Side chains at the interface between a minibinder and a YokE-like PH domain

The starting design is a minibinder of 64 residues that lays its second strand against a YokE-like PH domain-containing protein from Jeotgalibaca, with its first helix and several loops touching the surface alongside. All structures and effects on binding described here are computed, and none has been measured.

Target sequence: MGLILKIEEVHEHLAAFNLLTPELQETLVYAQVMPSTGQFLLFGAYATLINGAYYVMGLEKERVVLVPLNKLTGKIDKKIEPIFIPHGELVDVQCKKGRMMNSVTFTGDEQELTVKISKVAMGMRWHKDNIPAFMDGAMALEAKVATKTIE

Starting design: DPPAVSNFKVKFPDGKELEVIIPGPFRYTEADVDAGVKEVLEEFPDVDPKYLKKKLREYIKENQ

Folding the sequences together gives this model.
Amino acid sequence: MGLILKIEEVHEHLAAFNLLTPELQETLVYAQVMPSTGQFLLFGAYATLINGAYYVMGLEKERVVLVPLNKLTGKIDKKIEPIFIPHGELVDVQCKKGRMMNSVTFTGDEQELTVKISKVAMGMRWHKDNIPAFMDGAMALEAKVATKTIE
Amino acid sequence: DPPAVSNFKVKFPDGKELEVIIPGPFRYTEADVDAGVKEVLEEFPDVDPKYLKKKLREYIKENQ
């Protein structure tokens, strides 16, 4: 019907994979991904990310979750499993807060992923509501990864 | 073939710049435009709403 992604659709998809938790739910944001290369290896997951494409991202205690969206409809394809970036695959995380958008760069051994989180995604108020929790979690991850490199 | 989501960029006459996400390909009604302008103003209350609405209408027309 409409092309606007409703948060209930994201929740239903995650629940189908036994991934739906309150912590993940409160961090779900609409993000544009910018992988550093056209590489098809992502943090040991061997997943392909499309440069400039949109994903729903969320944060778990020990991993980052990405939900691919259909490029033509902007909806979730129920057949496509979420992608995970374990925190242990990260050597650096850099968070940048801006006036119009925020960004987070996840750096692994062989690649990095920059995600852009606009402050407004028209028609998706859940996105705006969840940005503070996502950015707080990303900054905590940034600090966590930074202390790991000292050891 | 327009993408499912677009970055809508506006440069205002006073030099302010704005970039927001607009779901597409999607036919927007005037009610959808008004709602979108309201959402933008909630986050960026000091942009010119009349100019924003004009540019949003132009963007939608160019991408239908």
């Amino acid at each position: 019907m409409g092309l606007i992604l409703k948060i209930e659709e994201v929740h239903e998809h995650l629940a189908a994979f036994n991934l739906l938790t309150p912590e993940l739910q409160e961090t779900l944001v609409y993000a544009q991904v910018m992988p550093s290369t056209g590489q098809f290896l992502l943090f040991g997951a061997y997943a392909t990310l499309i440069n400039g494409a949109y994903y729903v991202m969320g944060l778990e205690k020990e991993r980052v979750v990405l939900v691919p969206l259909n490029k033509l409809t902007g909806k979730i394809d129920k057949k496509i499993e979420p992608i995970f970036i374990p925190h242990g695959e990260l050597v650096d995380v850099q968070c940048k807060k801006g006036r119009m958008m925020n960004s987070v760069t996840f750096t692994g051994d062989e690649q990095e992923l920059t995600v852009k989180i606009s402050k407004v995604a028209m028609g998706m108020r859940w996105h705006k509501d969840n940005i503070p929790a996502f950015m707080d979690g990303a900054m905590a991850l940034e600090a966590k990864v930074a202390t790991k490199t000292i050891e | 073939d327009p993408p499912a989501v677009s970055n809508f960029k506006v440069k205002f006459p006073d030099g302010k710049e704005l970039e927001v996400i607009i779901p597409g390909p999607f036919r927007y009604t005037e009610a959808d435009v008004d709602a979108g302008v309201k959402e933008v103003l909630e986050e960026f209350p000091d942009v010119d709403p009349k100019y924003l609405k004009k540019k949003l209408r132009e963007y939608i027309k160019e991408n239908q």

At the centre, binder I21 forms backbone hydrogen bonds with target V120 and M122 and rests against target Y30, Y54, S118 and A121. Binder I22, P23, E39 and L56 gather around target M122. On the helix, binder E42 forms salt bridges with target R125 and K128, and binder E43 also pairs with that lysine. This design is the initial template, and each mutant is made from the template of the moment, the best design so far.

Changing Y to F at position 28, E to N at position 39 and L to I at position 56 makes the modelled interface deteriorate sharply. All three original residues touch target M122, though Y28 only lightly. The mutant cannot be placed reliably, so disturbed packing around the methionine is only a possible cause.

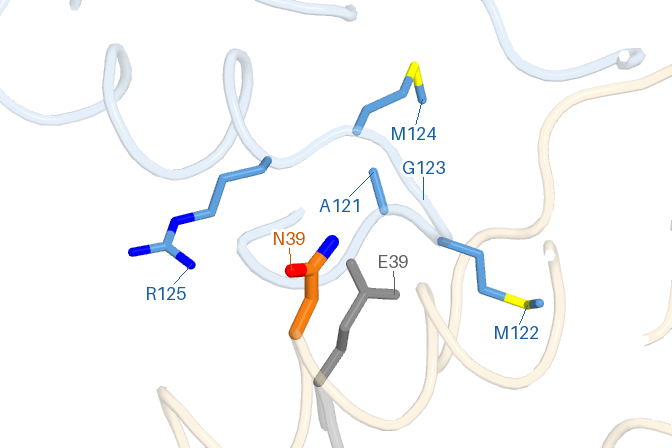
E to N at position 39 near target M122, G123 and R125, with the old side chain in gray, the new one in orange and target residues in blue. Only one of the repeated predictions is pictured each time, with dashes for its possible hydrogen bonds; the text follows the consensus of the predictions, so the two can differ.

With E to L at position 39 alone, the modelled interface holds about level, and the template is kept. The glutamate lies against target M122 and hydrogen bonds to the backbone of target G123, whereas leucine leans on target R125. Elsewhere, binder E19 gains a salt bridge to target K116 while binder E43 loses its own to target K128. Gains and losses appear to cancel.

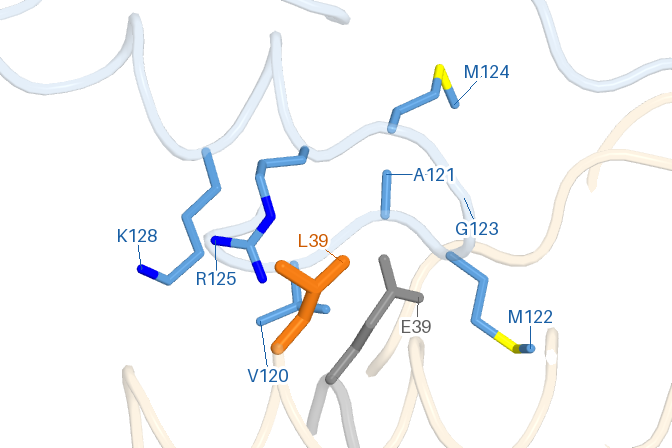
E to L at position 39, with target M122, G123, R125 and K128.

A large deterioration of the modelled interface follows P to E at position 2, I to Q at position 21 and G to V at position 36. In the template, P2 has no lasting contact, I21 is central and G36 grazes target M122. Added polarity at the centre or bulk beside the methionine could each be harmful, but no dependable pose emerges to distinguish them.

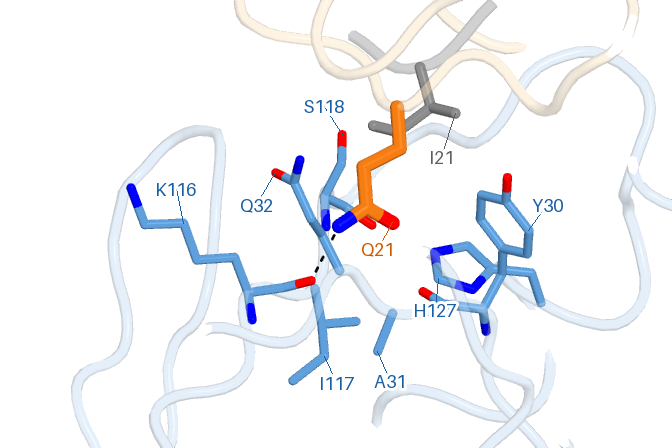
I to Q at position 21, with target Y30, Q32 and S118.

The next mutant combines E to D at position 17, L to Y at position 18 and E to D at position 43, and its modelled interface deteriorates. Binder E17 and L18 originally skim target M100, while binder E43 lies along target K119 and V120 and pairs with K128. The new placement is uncertain, and no one mutation can be blamed.

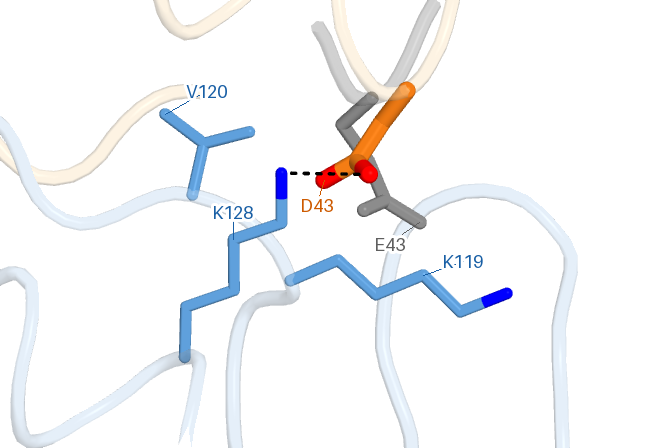
E to D at position 43, with target K119, V120 and K128.

R to S at position 27 leaves the modelled interface essentially unchanged and is not carried forward. The loop arginine has no steady partner, and serine only brushes target M1. Binder F44 and D46 pick up contacts with target R99, without net benefit.

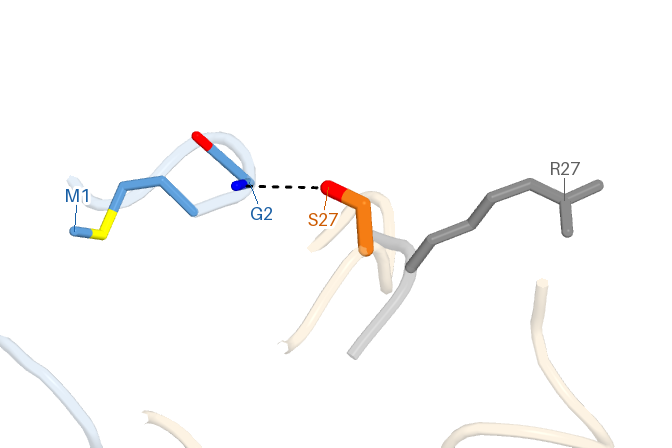
R to S at position 27, with target M1 and G2.

When A to W at position 4 joins E to L at position 19 and V to H at position 20, the modelled interface deteriorates severely. Beforehand, binder A4 sits against target T73, E19 grazes target M100 and M101, and V20 meets target V120. Tryptophan may be too large, or histidine too polar for a valine partner, but the mutant has no reliable pose to examine.

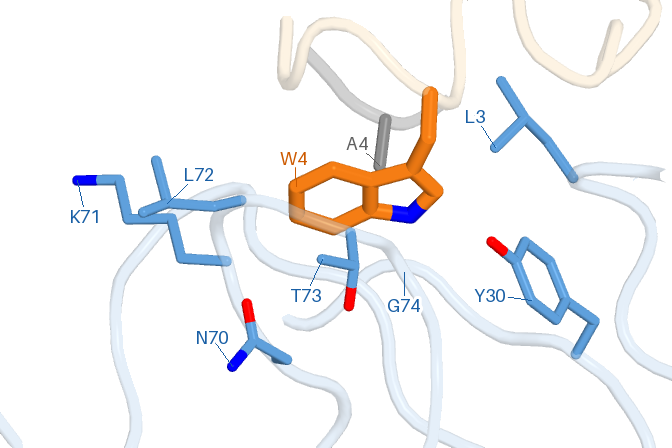
A to W at position 4, with target Y30, L72 and T73.

E to I at position 19, V to L at position 20 and F to Y at position 44 together cause the modelled interface to deteriorate. The original residues all face the patch formed by target M100, M101 and V120, with binder F44 spanning M100 and V120. Larger side chains might crowd this patch, although the new contacts cannot be established.

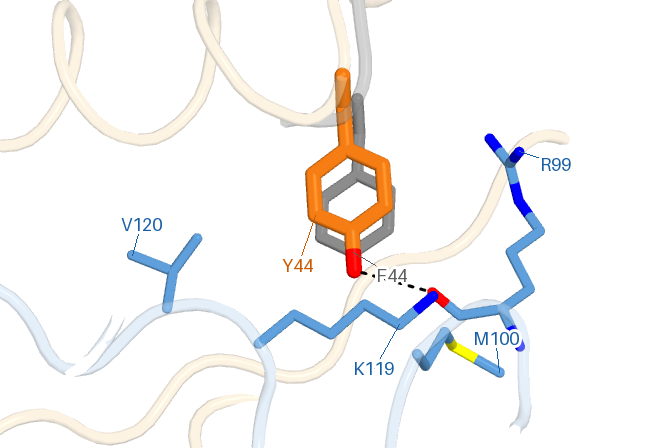
F to Y at position 44, with target R99, M100 and V120.

On mutation of E to R at position 17, the modelled interface improves. The glutamate hardly reaches target M100, whereas the arginine-bearing strand makes a hydrogen bond to target R99. The bond involves backbone, and two arginines offer no charge complementarity, so the gain plausibly reflects better anchoring of this end of the strand. This mutant becomes the template.

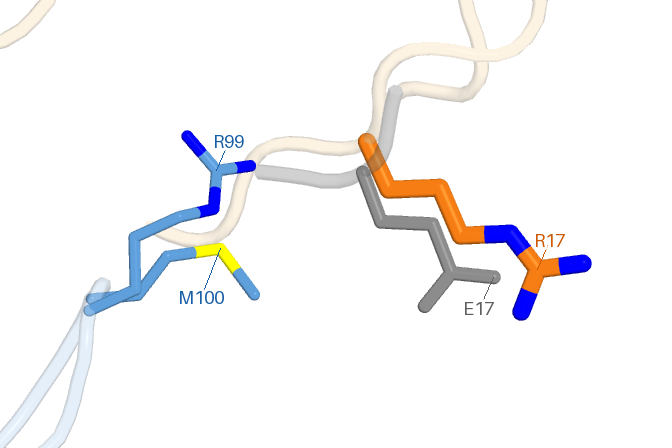
E to R at position 17, with target R99 and M100.

Adding P to A at position 25, E to V at position 39 and F to L at position 44 makes the modelled interface deteriorate greatly. Binder P25 only skims target L3, but E39 engages target M122 and G123, and F44 covers target M100 and V120. With separate regions altered and no trustworthy pose, the cause is unresolved.

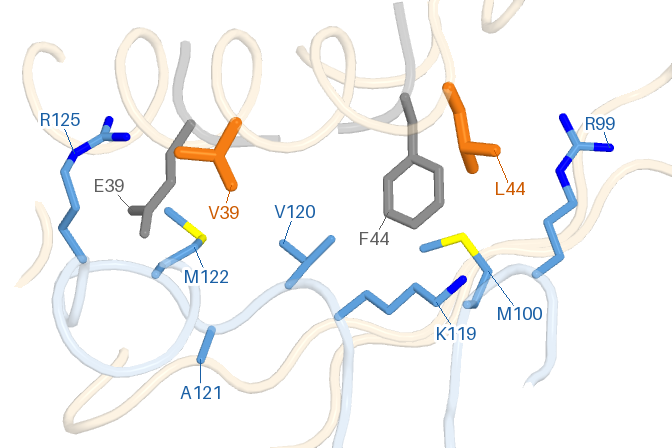
E to V at position 39 and F to L at position 44, with target M100, V120, M122 and R125.

After E to Q at position 39, the modelled interface deteriorates. Glutamine retains the contacts with target M122 and G123, adding packing against V120 and a hydrogen bond to the backbone of A121. These contacts do not explain the result, and loss of charge alone is a poor explanation, since leucine was tolerated here.

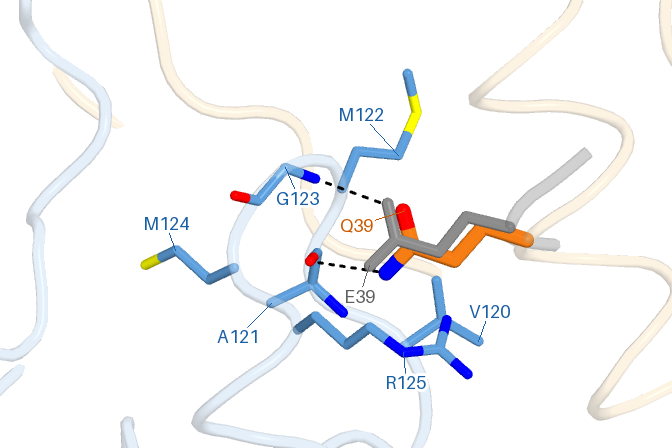
E to Q at position 39, with target V120, A121, M122 and G123.

The mutation of P to H at position 25 brings a deterioration in the modelled interface. A faint contact with target L3 gives way to an equally faint one with target L72. Because proline restricts the backbone, its value may lie in shaping the binder's loop.

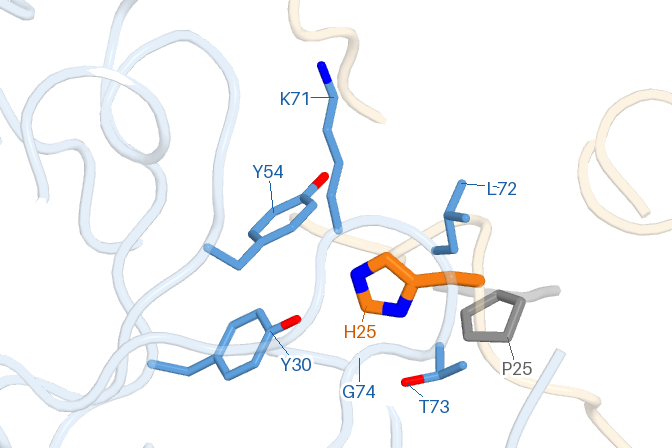
P to H at position 25, with the old binder laid onto the new pose near target K71, L72 and T73.

With N to L at position 7, G to W at position 36 and E to Y at position 42, the modelled interface deteriorates steeply. In the template, N7 brushes target Q32, G36 lies just within reach of target M122, and E42 pairs with target R125 and K128. Tyrosine cannot form those salt bridges, and tryptophan needs far more room than glycine. Either could matter, as the mutant finds no convincing placement.

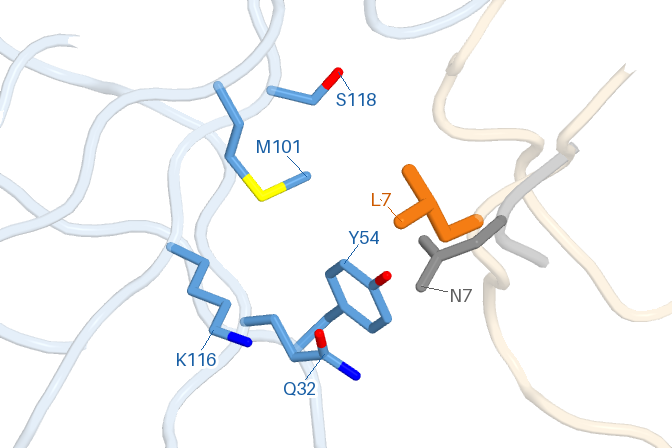
N to L at position 7, with target Q32, Y54 and S118.

Made alone, E to L at position 19 causes the modelled interface to deteriorate. Both side chains rest on target M101, so the more hydrophobic one finds no new partner. Meanwhile binder E43 loses its salt bridge to target K128, which may contribute to the decline.

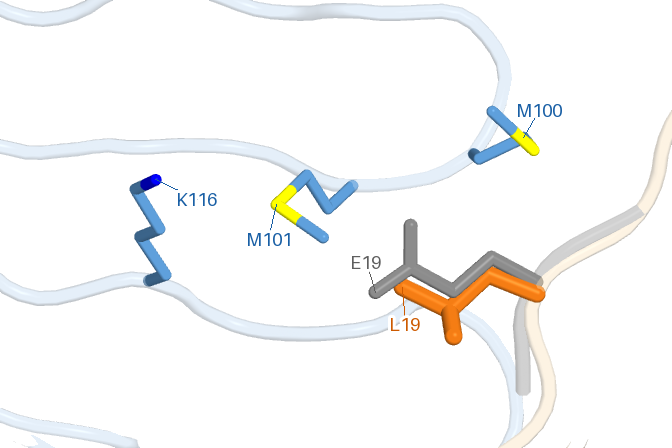
E to L at position 19, with target M100, M101 and K116.

For R to V at position 27, the outcome is a deterioration of the modelled interface. Arginine lightly touches target M1 and L3 in this template, and valine reaches only M1. Binder F44 and D46 gain contacts with target R99, just as they do with serine here. The contacts therefore explain little, though a branched valine may suit the loop poorly.

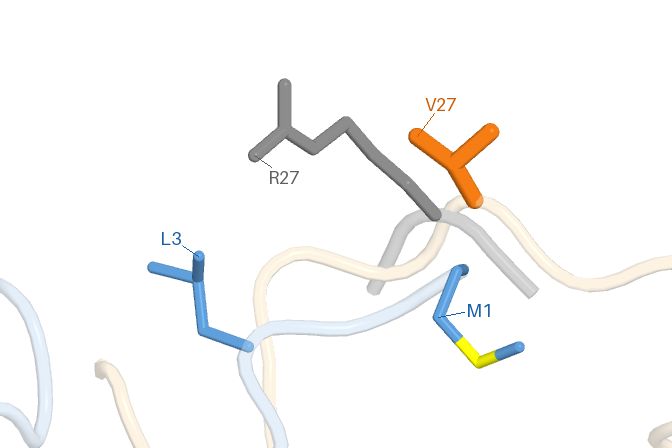
R to V at position 27, with target M1 and L3.

When E to D at position 43 is the only mutation, the modelled interface deteriorates. Aspartate keeps the contact with target V120 and the salt bridge to K128 but no longer lies against K119. New packing by binder E39 and F44 does not compensate, which suggests that the length of glutamate matters as well as its charge.

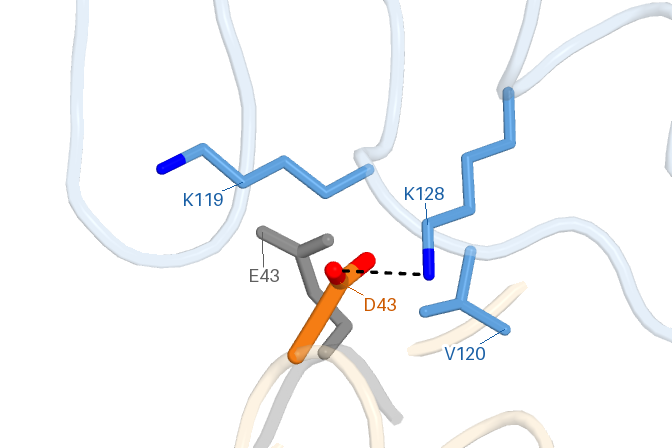
E to D at position 43, beside target K119, V120 and K128.

A mutant carrying E to I at position 19, D to R at position 32 and E to I at position 42 shows a severe deterioration of the modelled interface. Of the original acids, E19 meets target M101, D32 has no stable contact, and E42 pairs with target R125 and K128. No pose is secure, but a more positive binder would be expected to suit this basic surface less well.

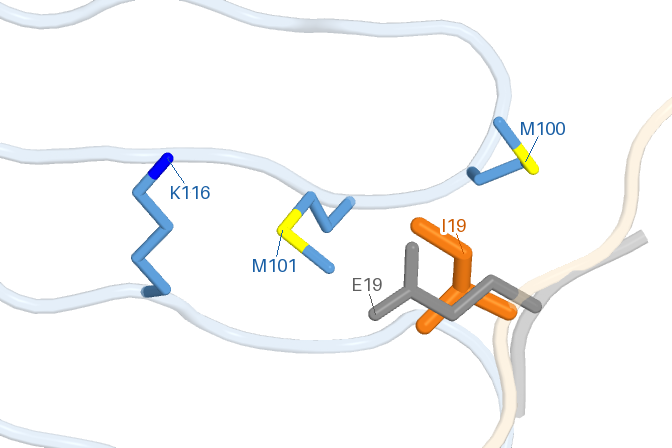
E to I at position 19, with target M100, M101 and K116.

I to Q at position 21, taken by itself, makes the modelled interface deteriorate. Glutamine preserves the backbone bonds to target V120 and M122 and the packing against S118 and A121. Binder P23 and E39 gain contacts, while binder F44 leaves target V120. Since the backbone pairing survives, the likely cost is a flexible, polar side chain where a compact hydrophobic one fits.

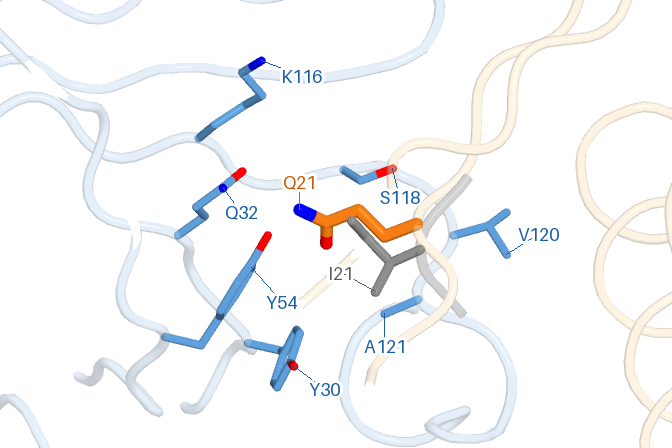
I to Q at position 21, with target Y30, Y54, S118 and A121.

With L to I at position 18, E to L at position 39 and F to Y at position 44, the modelled interface improves greatly, and the mutant becomes the template. Binder I18 grazes target R99 as well as M100. Position 39 exchanges target M122 and G123 for R125, whose long aliphatic stem can suit leucine, and Y44 keeps target M100 but releases V120. Farther away, binder P23 gains target Y30 and A121 and binder P25 gains target L72, while binder A4 and V5 lose target T73 and Y30, respectively, suggesting that the binder settles differently. The credit belongs to the combination: L39 alone was neutral, Y44 appeared in a poorer mutant, and I18 is untested alone.

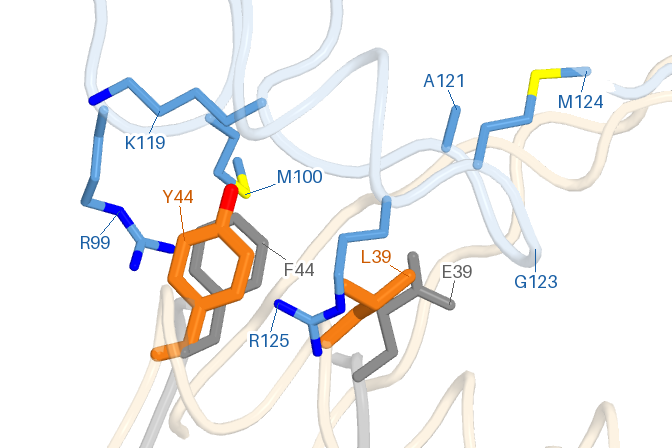
E to L at position 39 and F to Y at position 44, with target R99, M100, K119 and R125.

Introducing R to T at position 17, I to P at position 21 and F to K at position 26 makes the modelled interface deteriorate sharply. In the template, R17 bonds to target R99, I21 pairs with the target backbone, and F26 nestles among target G2, L3, I4, L5, G74 and K75. Proline lacks the amide hydrogen used in strand pairing, and lysine is a poor substitute for a packed aromatic ring. Both explanations remain inferences, since the mutant cannot be positioned with confidence.

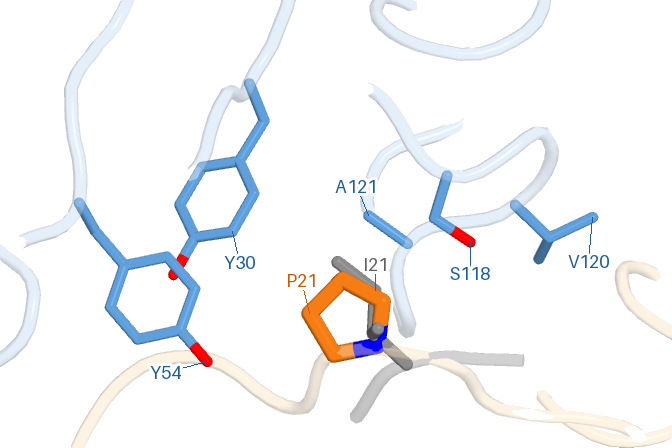
I to P at position 21, with target Y30, Y54, V120 and A121.

The best design overall carries E to R at position 17, L to I at position 18, E to L at position 39 and F to Y at position 44. Its interface is confidently predicted and greatly improved over the start.

Final design: DPPAVSNFKVKFPDGKRIEVIIPGPFRYTEADVDAGVKLVLEEYPDVDPKYLKKKLREYIKENQ

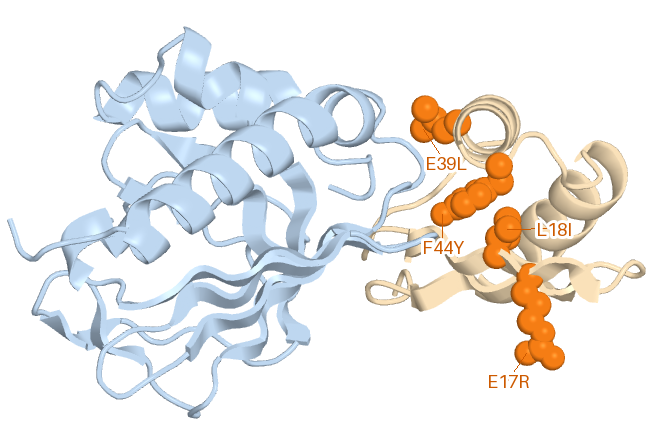
The whole final complex, with the target in pale blue, the binder in pale orange and side chains that differ from the start as orange spheres.

The predictions favor a binder whose strand pairs with the backbone of target V120 and M122, with isoleucine at position 21 facing target Y30, Y54 and S118. Binder V20 supplies a nonpolar partner for target V120, and binder I22, P23, Y28 and L56 surround target M122. In the adjoining loop, the favored design has proline at position 25 and an aromatic ring at position 26 against the target's N-terminal residues. At the edges, the predictions favor arginine at position 17 beside target R99, glutamates at positions 42 and 43 facing target R125, K119 and K128, and binder I18, L39 and Y44 as a set.

They disfavor glutamine at binder position 21 or 39, leucine at 19, histidine at 25, valine at 27 and the shorter aspartate at 43. Bulk at position 36, loss of the acid at 42 and proline within the pairing strand also look best avoided, although that evidence comes only from mutants with several changes.